# Designing an antibody Fv against a LytTR family regulator

The target is a bacterial transcriptional regulator of the LytTR family, or possibly one domain of it.

Target sequence: MKVAIQSVQDKAAERLVIECVAVTPTIERLRSYALTLDTTLTGNIGDRTYAFDLSDVSYFEAAGERVYAYARSHAYELKIRLYELENAFRDRHFVRCSKSFVINLLRLDCIRPALNGRFTAYMKSGEKIIISRQYVPAVKQVVLGGRQDGP

The site consists mostly of β-strands and their connecting loops, drawing on target residues from Tyr59 to Arg133. The binder is an antibody Fv with a heavy chain (HC) and a light chain (LC), each numbered sequentially. Residues without a chain label belong to the target.

Starting design: VH: QVQLVQSGGGVVQPRRSLRLSCAASGFTFSKYAMHWVRQAPGKGLEWVAVITFNGLRKYYADSVKGRFTVSRDNSKNTLYLQMNSLRAEDTSVYYCARLGDSYGGPGAYFDPLDTWGQGTLVTVSS VL: QPVLTQPPSASGSPGQRVTISCSGSSSNVDLDFVNWYQQLPGTAPKLLIYSANQRASGVPDRFSGSKSGTSASLAISGLQSEDEAVYYCAAADEDDAGTQVFGGGTKLTVL

Here is the predicted structure of the unmutated complex.
């Protein structure tokens, strides 16, 4: 793949164009990553507020009444509910995999079968997240070939 | 050769604090989640806390939430339990335990506690 | 919080078979992943059975685990005096991943 950078006069003119014969899973992953570069979240560690990029997020967790984003080896508390994160970022390769977790497929290493129809998601960060039985079909469809079936 | 050696117990007055330590050897500590489990005299086992391999996720039993803090230092292969605002009902033998890897891959939440420390007695009395 | 229920005691004579039950109070407890621990007097618990029916390393064949849809069981055949201990079942809460739930323990007496 040839890559070039061209200067423009202002930020509103900045763009990414991918010229390809077919949209492969690799091309789609690159497009999705580019879409997340300017998406910034805010979250707390204790009484401090931090800004971080959506592209750095490995997964979101709902733990009791609190929701966390796991990014850059930190846990950031959010004031957003898990279903809102699922809905907002569905087109950015985030998928709900249980009542408690939404994972970033761009930071997924693999999935493996587990007992009783569950799967285990192995995140590139080394963390292991259970994909509950009712979420397995949806996760497998996105991981294994929404693109294999064509647009 | 997998071993967990505990220290830090003792007799302490109510509303005081104590920190327990659990030193790991014979395995790659930084790859395993760790648990604390306690046992009151003459009673059964009660789960207390868990910390994930990287320290990012921590969960507590309702009976200790807000008073106890689990932590780890992977550079020292050591697990800690900070116990604040101690009560008489916290009197127990405290065990550290390793979450095992029974399926030949990284451990999951349903894996067993496959290695236990020797236990440390904490007595809270006036 | 899910609850695991065990009988408080069990007994048998040497050579007999004893069964200890473990039943869950809620659908959040998956008995396919129940673990069993043995605690000899004055010692730390030791893993005996994992994933309902798998023996831990070094555990004799006379210890076995099983499950039905509503309960799990630990069976000890060929009972020996050194089997006198407290036996705990345990499982994780599926909705609170990372947490553990213990049964109340069963004190086994060898007559």
């Amino acid at each position: 793949m040839k890559v070039a950078i061209q200067s423009v006069q202002d930020k509103a003119a900045e763009r990414l164009v991918i010229e390809c014969v077919a949209v492969t899973p690799t091309i789609e992953r690159l497009r999705s990553y580019a879409l997340t570069l300017d998406t910034t979240l805010t979250g707390n560690i204790g009484d401090r507020t931090y800004a971080f990029d959506l592209s750095d997020v490995s997964y979101f967790e709902a733990a009791g009444e609190r929701v966390y984003a796991y990014a850059r080896s930190h846990a950031y508390e959010l004031k957003i509910r898990l279903y809102e994160l699922e809905n907002a970022f569905r087109d950015r390769h985030f998928v709900r995999c249980s009542k408690s977790f939404v994972i970033n497929l761009l930071r997924l290493d693999c999935i493996r079968p587990a007992l009783n129809g569950r799967f285990t998601a192995y995140m590139k960060s080394g963390e292991k997240i259970i994909i509950s039985r009712q979420y397995v079909p949806a996760v497998k469809q996105v991981v294994l070939g929404g693109r294999q079936d064509g647009p | 050769q997998v071993q967990l050696v505990q220290s830090g117990g003792g007799v302490v007055q109510p509303r005081r604090s104590l920190r327990l330590s659990c030193a790991a050897s014979g395995f790659t500590f930084s790859k395993y989640a760790m648990h604390w489990v306690r046992q009151a005299p003459g009673k059964g086992l009660e789960w207390v806390a868990v910390i994930t391999f990287n320290g990012l996720r921590k969960y507590y039993a309702d009976s200790v939430k807000g008073r106890f803090t689990v932590s780890r230092d992977n550079s020292k292969n050591t697990l800690y339990l900070q116990m604040n605002s101690l009560r008489a009902e916290d009197t127990s033998v405290y065990y550290c335990a390793r979450l095992g890897d029974s399926y030949g891959g990284p451990g999951a939440y349903f894996d067993p506690l496959d290695t236990w420390g020797q236990g440390t007695l904490v007595t809270v009395s006036s | 919080q899910p609850v695991l229920t065990q009988p408080p005691s069990a007994s048998g004579s040497p050579g007999q078979r004893v069964t200890i039950s473990c039943s869950g109070s809620s659908s959040n407890v998956d008995l396919d992943f129940v673990n069993w621990y043995q605690q000899l007097p004055g010692t730390a618990p030791k893993l005996l059975i994992y994933s309902a029916n798998q023996r831990a390393s070094g555990v004799p064949d006379r210890f076995s685990g099983s499950k039905s849809g509503t309960s799990a069981s630990l069976a000890i055949s060929g009972l020996q005096s050194e089997d006198e201990a407290v036996y705990y079942c345990a499982a994780a809460d599926e909705d609170d991943a990372g947490t553990q739930v213990f049964g109340g323990g069963t004190k086994l007496t060898v007559l």

All structures and binding effects described here are computed, not measured. Each step alters the best design so far, the incumbent, and is compared with it.

## CDR-H2 and the third loops

Step 1 combines HC L56I in CDR-H2 with HC A108I in CDR-H3, and the predicted effect is negative. Both changes introduce a β-branched hydrophobic side chain. Neither the starting design nor the variant settles into a reliable pose, so contacts cannot explain the difference.

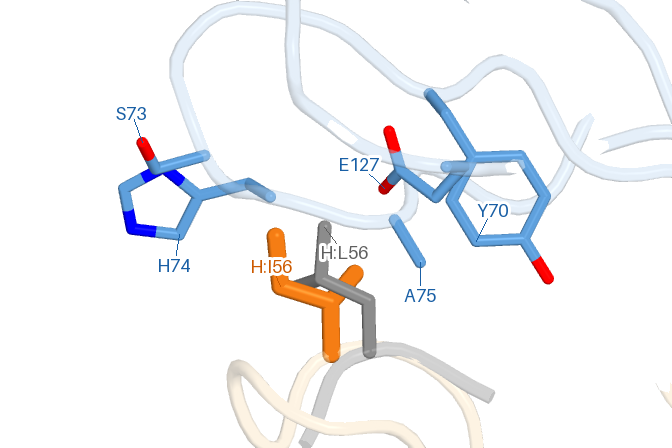
HC L56I near Tyr70, Ser73, His74, Ala75 and Glu127, with the old side chain gray, the new one orange and target residues blue. Here and below, any dashes link polar atoms that lie close in one sampled model; some don't hold up in repeat predictions, and the text doesn't count them.

In step 2, HC Y59L in CDR-H2 and LC E94N in CDR-L3 come out behind in the prediction. The pair removes an aromatic ring, a hydroxyl and a negative charge. With the pose still uncertain, no particular loss can be blamed.

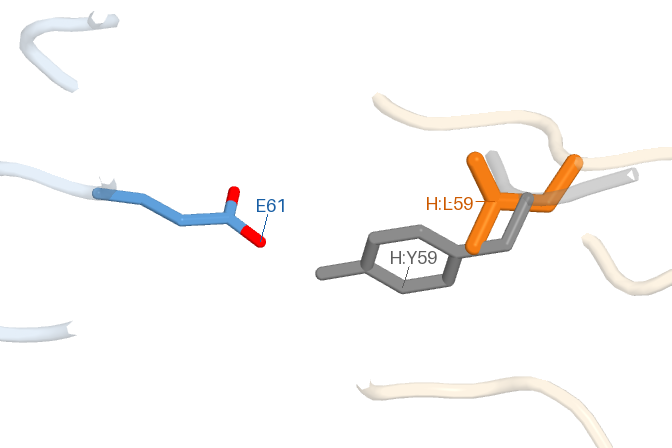
HC Y59L beside Glu61.

Step 3 makes HC L56A alone, and predicted affinity falls. There is again no dependable pose, but the result suggests that a methyl group cannot stand in for leucine's larger nonpolar surface.

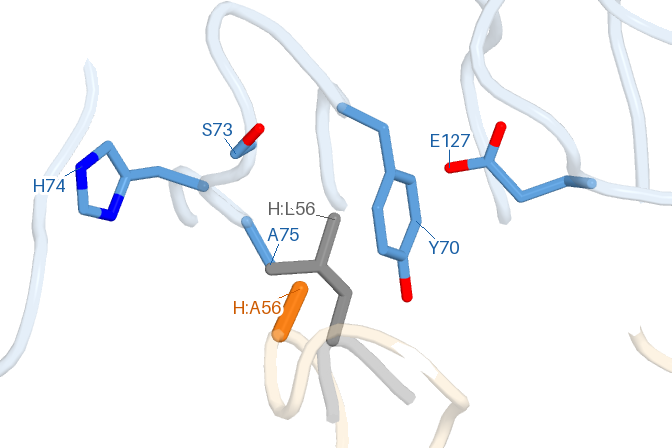
HC L56A near Tyr70, Ser73, His74, Ala75 and Glu127.

With HC Y103R in CDR-H3 and LC E94D in CDR-L3, step 4 raises predicted affinity and supplies a new incumbent. A credible pose now appears, in which LC Asp94 lies against Arg118 and forms a salt bridge with it. HC Arg103 has no consistent contact with the target. Aspartate keeps glutamate's charge on a shorter arm, which may suit Arg118, but the two changes share the credit.

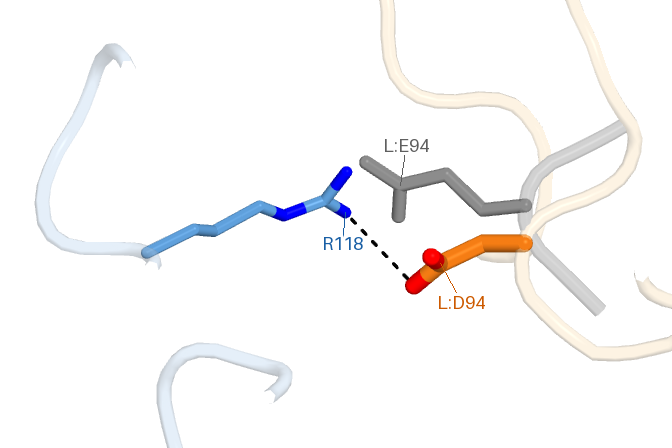
LC E94D beside Arg118.

Step 5 adds HC G107D in CDR-H3 and LC A92L in CDR-L3. The predicted effect is positive, and both are carried forward. Neither position previously had a lasting target contact, and now only HC Asp107 grazes Leu115. So little contact does not account for the gain, which might instead reflect loop shape.

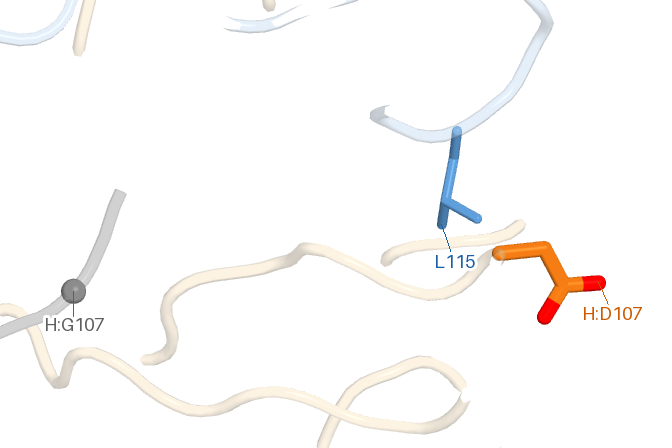
HC G107D near Leu115, with the old binder laid onto the new pose.

## CDR-H2 at Tyr70 and Glu127

Step 6 pairs HC L56I with HC R57Y, and predicted affinity falls sharply. In the incumbent, HC Leu56 nestles against Tyr70, Ser73 and His74. HC Arg57 rests on Tyr70 and Phe101 while hydrogen-bonding to Tyr59 and the backbone of Lys128. The variant has no reliable pose. Tyrosine lacks arginine's flexibility and multiple hydrogen-bond donors, but this step cannot separate that loss from the change next door.

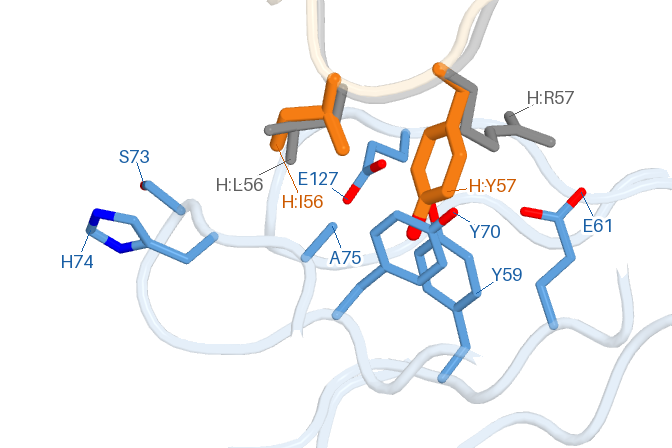
HC R57Y and L56I near Tyr59, Glu61, Tyr70, Ser73, His74, Ala75 and Glu127, with the variant laid onto the earlier design's pose.

In step 7, HC L56V with HC Y109F in CDR-H3 comes out far behind in the prediction, and the pose again becomes uncertain. HC Tyr109 has no persistent target contact at this stage. Suspicion therefore rests more on valine, which is shorter than leucine and may fit poorly against Tyr70, Ser73 and His74.

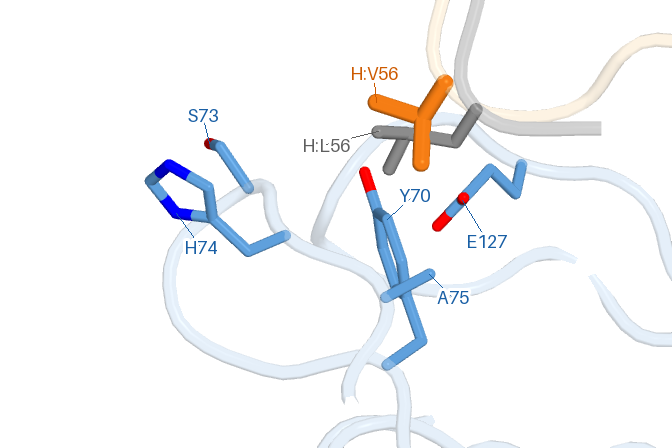
HC L56V near Tyr70, Ser73, His74, Ala75 and Glu127.

The predicted effect of step 8, HC F53P in CDR-H2 with LC D32G in CDR-L1, is negative. HC Phe53 covers Gly126 and Glu127, whereas proline only brushes Gly126. LC Gly32 gives up the aspartate's faint contact with Leu115 and Asn116. The pose shifts, bringing hydrogen bonds from HC Asn54 to Glu127 and from the HC Gly100 backbone to Lys128. These apparently do not repay the lost packing.

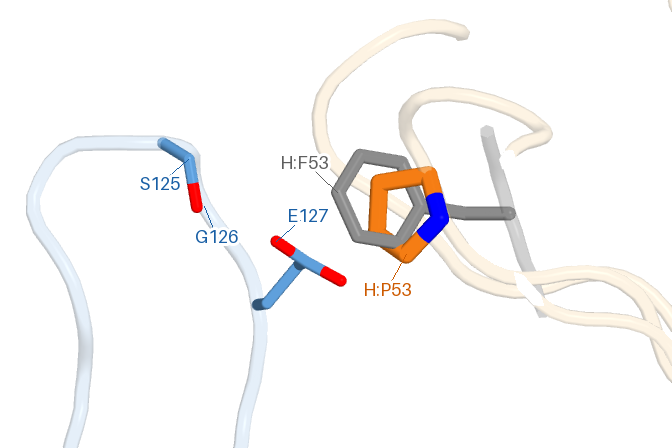
HC F53P near Ser125, Gly126 and Glu127.

## CDR-L1 and CDR-H2

Step 9 makes LC F33T in CDR-L1, which comes out ahead in the prediction and joins the incumbent. The phenylalanine leans on Leu115, while threonine has no regular target contact. Elsewhere, LC Asp96 gains a hydrogen bond to Ser98 and packing against Phe101. Removing the bulky ring may let CDR-L3 seat better, so giving up a local contact can help the wider interface.

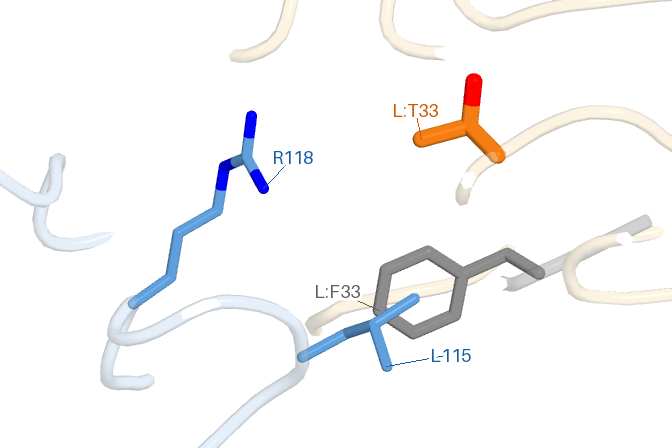
LC F33T near Leu115 and Arg118.

Step 10 tries HC L56I by itself, and the predicted effect is strongly negative. Leucine's packing against Tyr70, Ser73 and His74 gives way to no trustworthy pose at all. The two side chains are isomers, so shape probably matters here as well as hydrophobicity: isoleucine branches nearer the backbone. This change alone could account for the outcome of step 6.

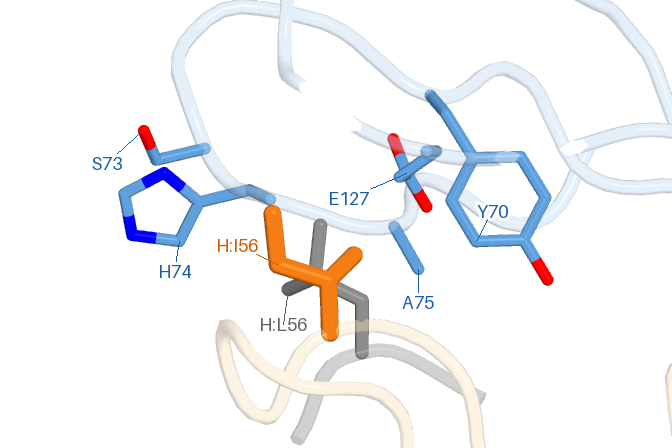
HC L56I near Tyr70, Ser73, His74, Ala75 and Glu127.

Predicted affinity falls in step 11 with LC D30A in CDR-L1. The aspartate's salt bridge to Arg118 is replaced by glancing contact with Asn116 and Arg118. LC Asp96 also loses its hydrogen bonds to Ser98 and Ser100 and its packing on Phe101. A new salt bridge between HC Asp111 and Lys128, and contact between LC Thr33 and Leu115, fail to compensate. LC Asp30 seems to help position the light chain as a whole.

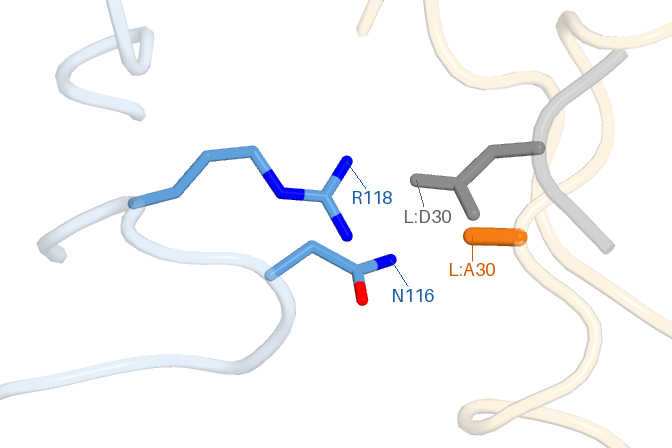
LC D30A beside Asn116 and Arg118.

## CDR-H3 near Lys128 and Ile130

Step 12 combines HC A108F and HC Y109L, leaving predicted affinity essentially unchanged, and the incumbent stays. HC Phe108 reaches Lys128, where alanine had no stable contact. HC Leu109 sits against Ile130, where tyrosine only skimmed Thr120 and Ile130. The added packing brings no net benefit, for reasons the contacts do not reveal.

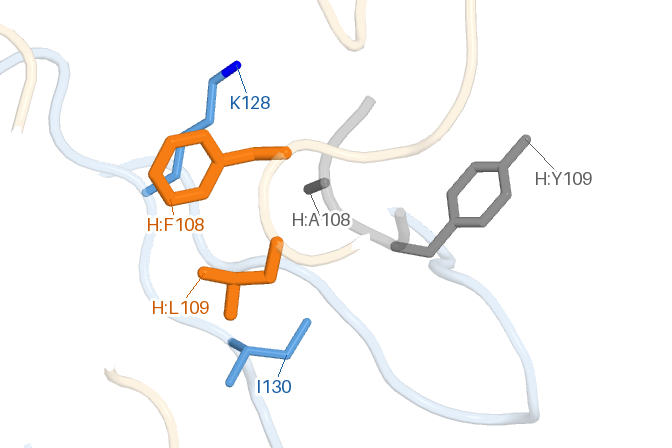
HC Y109L and A108F near Lys128 and Ile130, with the old binder laid onto the new pose.

In step 13, HC S102G raises predicted affinity and is kept. Neither serine nor glycine consistently touches the target. However, HC Tyr109 gains a hydrogen bond to the Lys128 backbone, LC Asp94 forms a salt bridge with Lys99, and LC Asp96 packs against Lys99. Glycine's backbone freedom plausibly lets CDR-H3 and its neighbors settle more favorably.

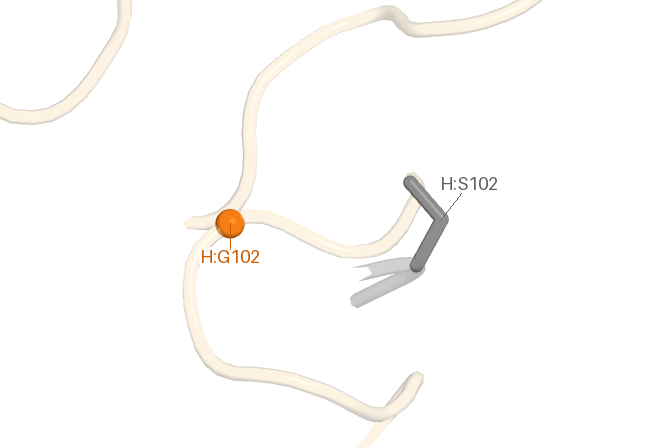
HC S102G, with the old binder laid onto the new pose and no target residue close enough to draw.

Step 14, HC G104L, comes out behind in the prediction. This position also stays clear of the target before and after. Yet the HC Tyr109 bond to Lys128, the LC Asp94 bridge to Lys99 and an LC Asp96 hydrogen bond to the Ser100 backbone all disappear. Leucine may restrict a loop conformation that glycine permits.

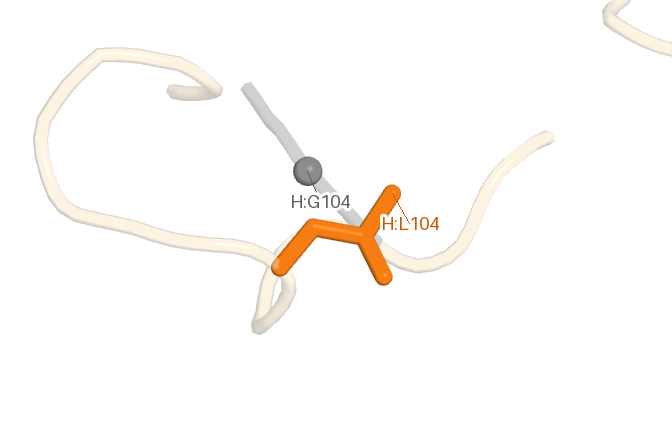
HC G104L, with no target residue close enough to draw.

Step 15 combines HC L56D in CDR-H2 with HC Y109F, and predicted affinity falls steeply. No reliable pose remains. Aspartate puts a charge where leucine packed against Tyr70, Ser73 and His74. Phenylalanine removes the hydroxyl from HC Tyr109, which hydrogen-bonds to the Lys128 backbone and lies against Ile130. Either change could contribute.

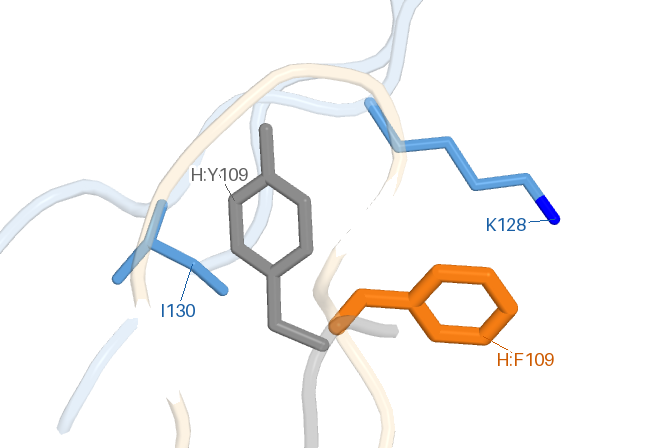
HC Y109F near Lys128 and Ile130.

## The resulting interface

The best design is the incumbent from step 13, carrying HC S102G, Y103R and G107D with LC F33T, A92L and E94D. It comes out far ahead of the start in the prediction, and its modelled interface is well defined.

Final design: VH: QVQLVQSGGGVVQPRRSLRLSCAASGFTFSKYAMHWVRQAPGKGLEWVAVITFNGLRKYYADSVKGRFTVSRDNSKNTLYLQMNSLRAEDTSVYYCARLGDGRGGPDAYFDPLDTWGQGTLVTVSS VL: QPVLTQPPSASGSPGQRVTISCSGSSSNVDLDTVNWYQQLPGTAPKLLIYSANQRASGVPDRFSGSKSGTSASLAISGLQSEDEAVYYCAALDDDDAGTQVFGGGTKLTVL

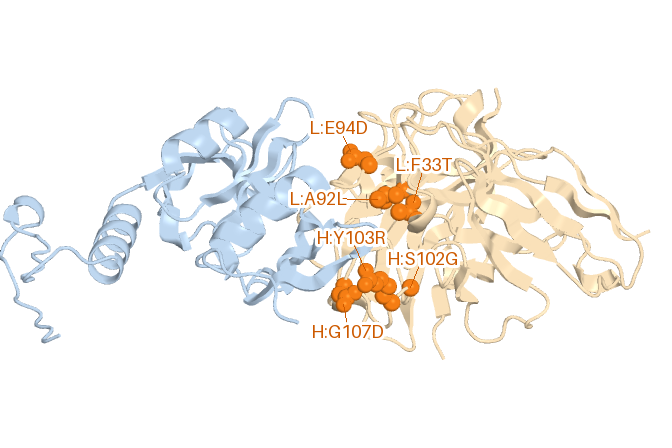
The whole final complex, with the target pale blue, the binder pale orange and side chains that differ from the start as orange spheres.

On the heavy chain, the predictions favor HC Leu56 against Tyr70, Ser73 and His74, with the ring of HC Phe53 over Gly126 and Glu127. HC Arg57 hydrogen-bonds to Tyr59 and the Lys128 backbone, and HC Tyr59 to Glu61. HC Tyr109 engages Lys128 and Ile130, while HC Phe110 packs against Ala114, Leu115, Arg118 and Ile130. Of these positions, only HC 56 is tested in isolation.

On the light chain, the predictions favor acidic side chains facing basic and polar target residues. LC Asp30 and LC Asp95 pair with Arg118, LC Asp94 pairs with Lys99, and LC Asp96 hydrogen-bonds to Ser98 and Ser100. They also favor threonine over phenylalanine at LC 33, and glycine at HC 102 and HC 104. By the same predictions, a design should avoid losing the charge at LC 30, adding bulk at HC 104 and, above all, replacing HC Leu56, even with its isomer.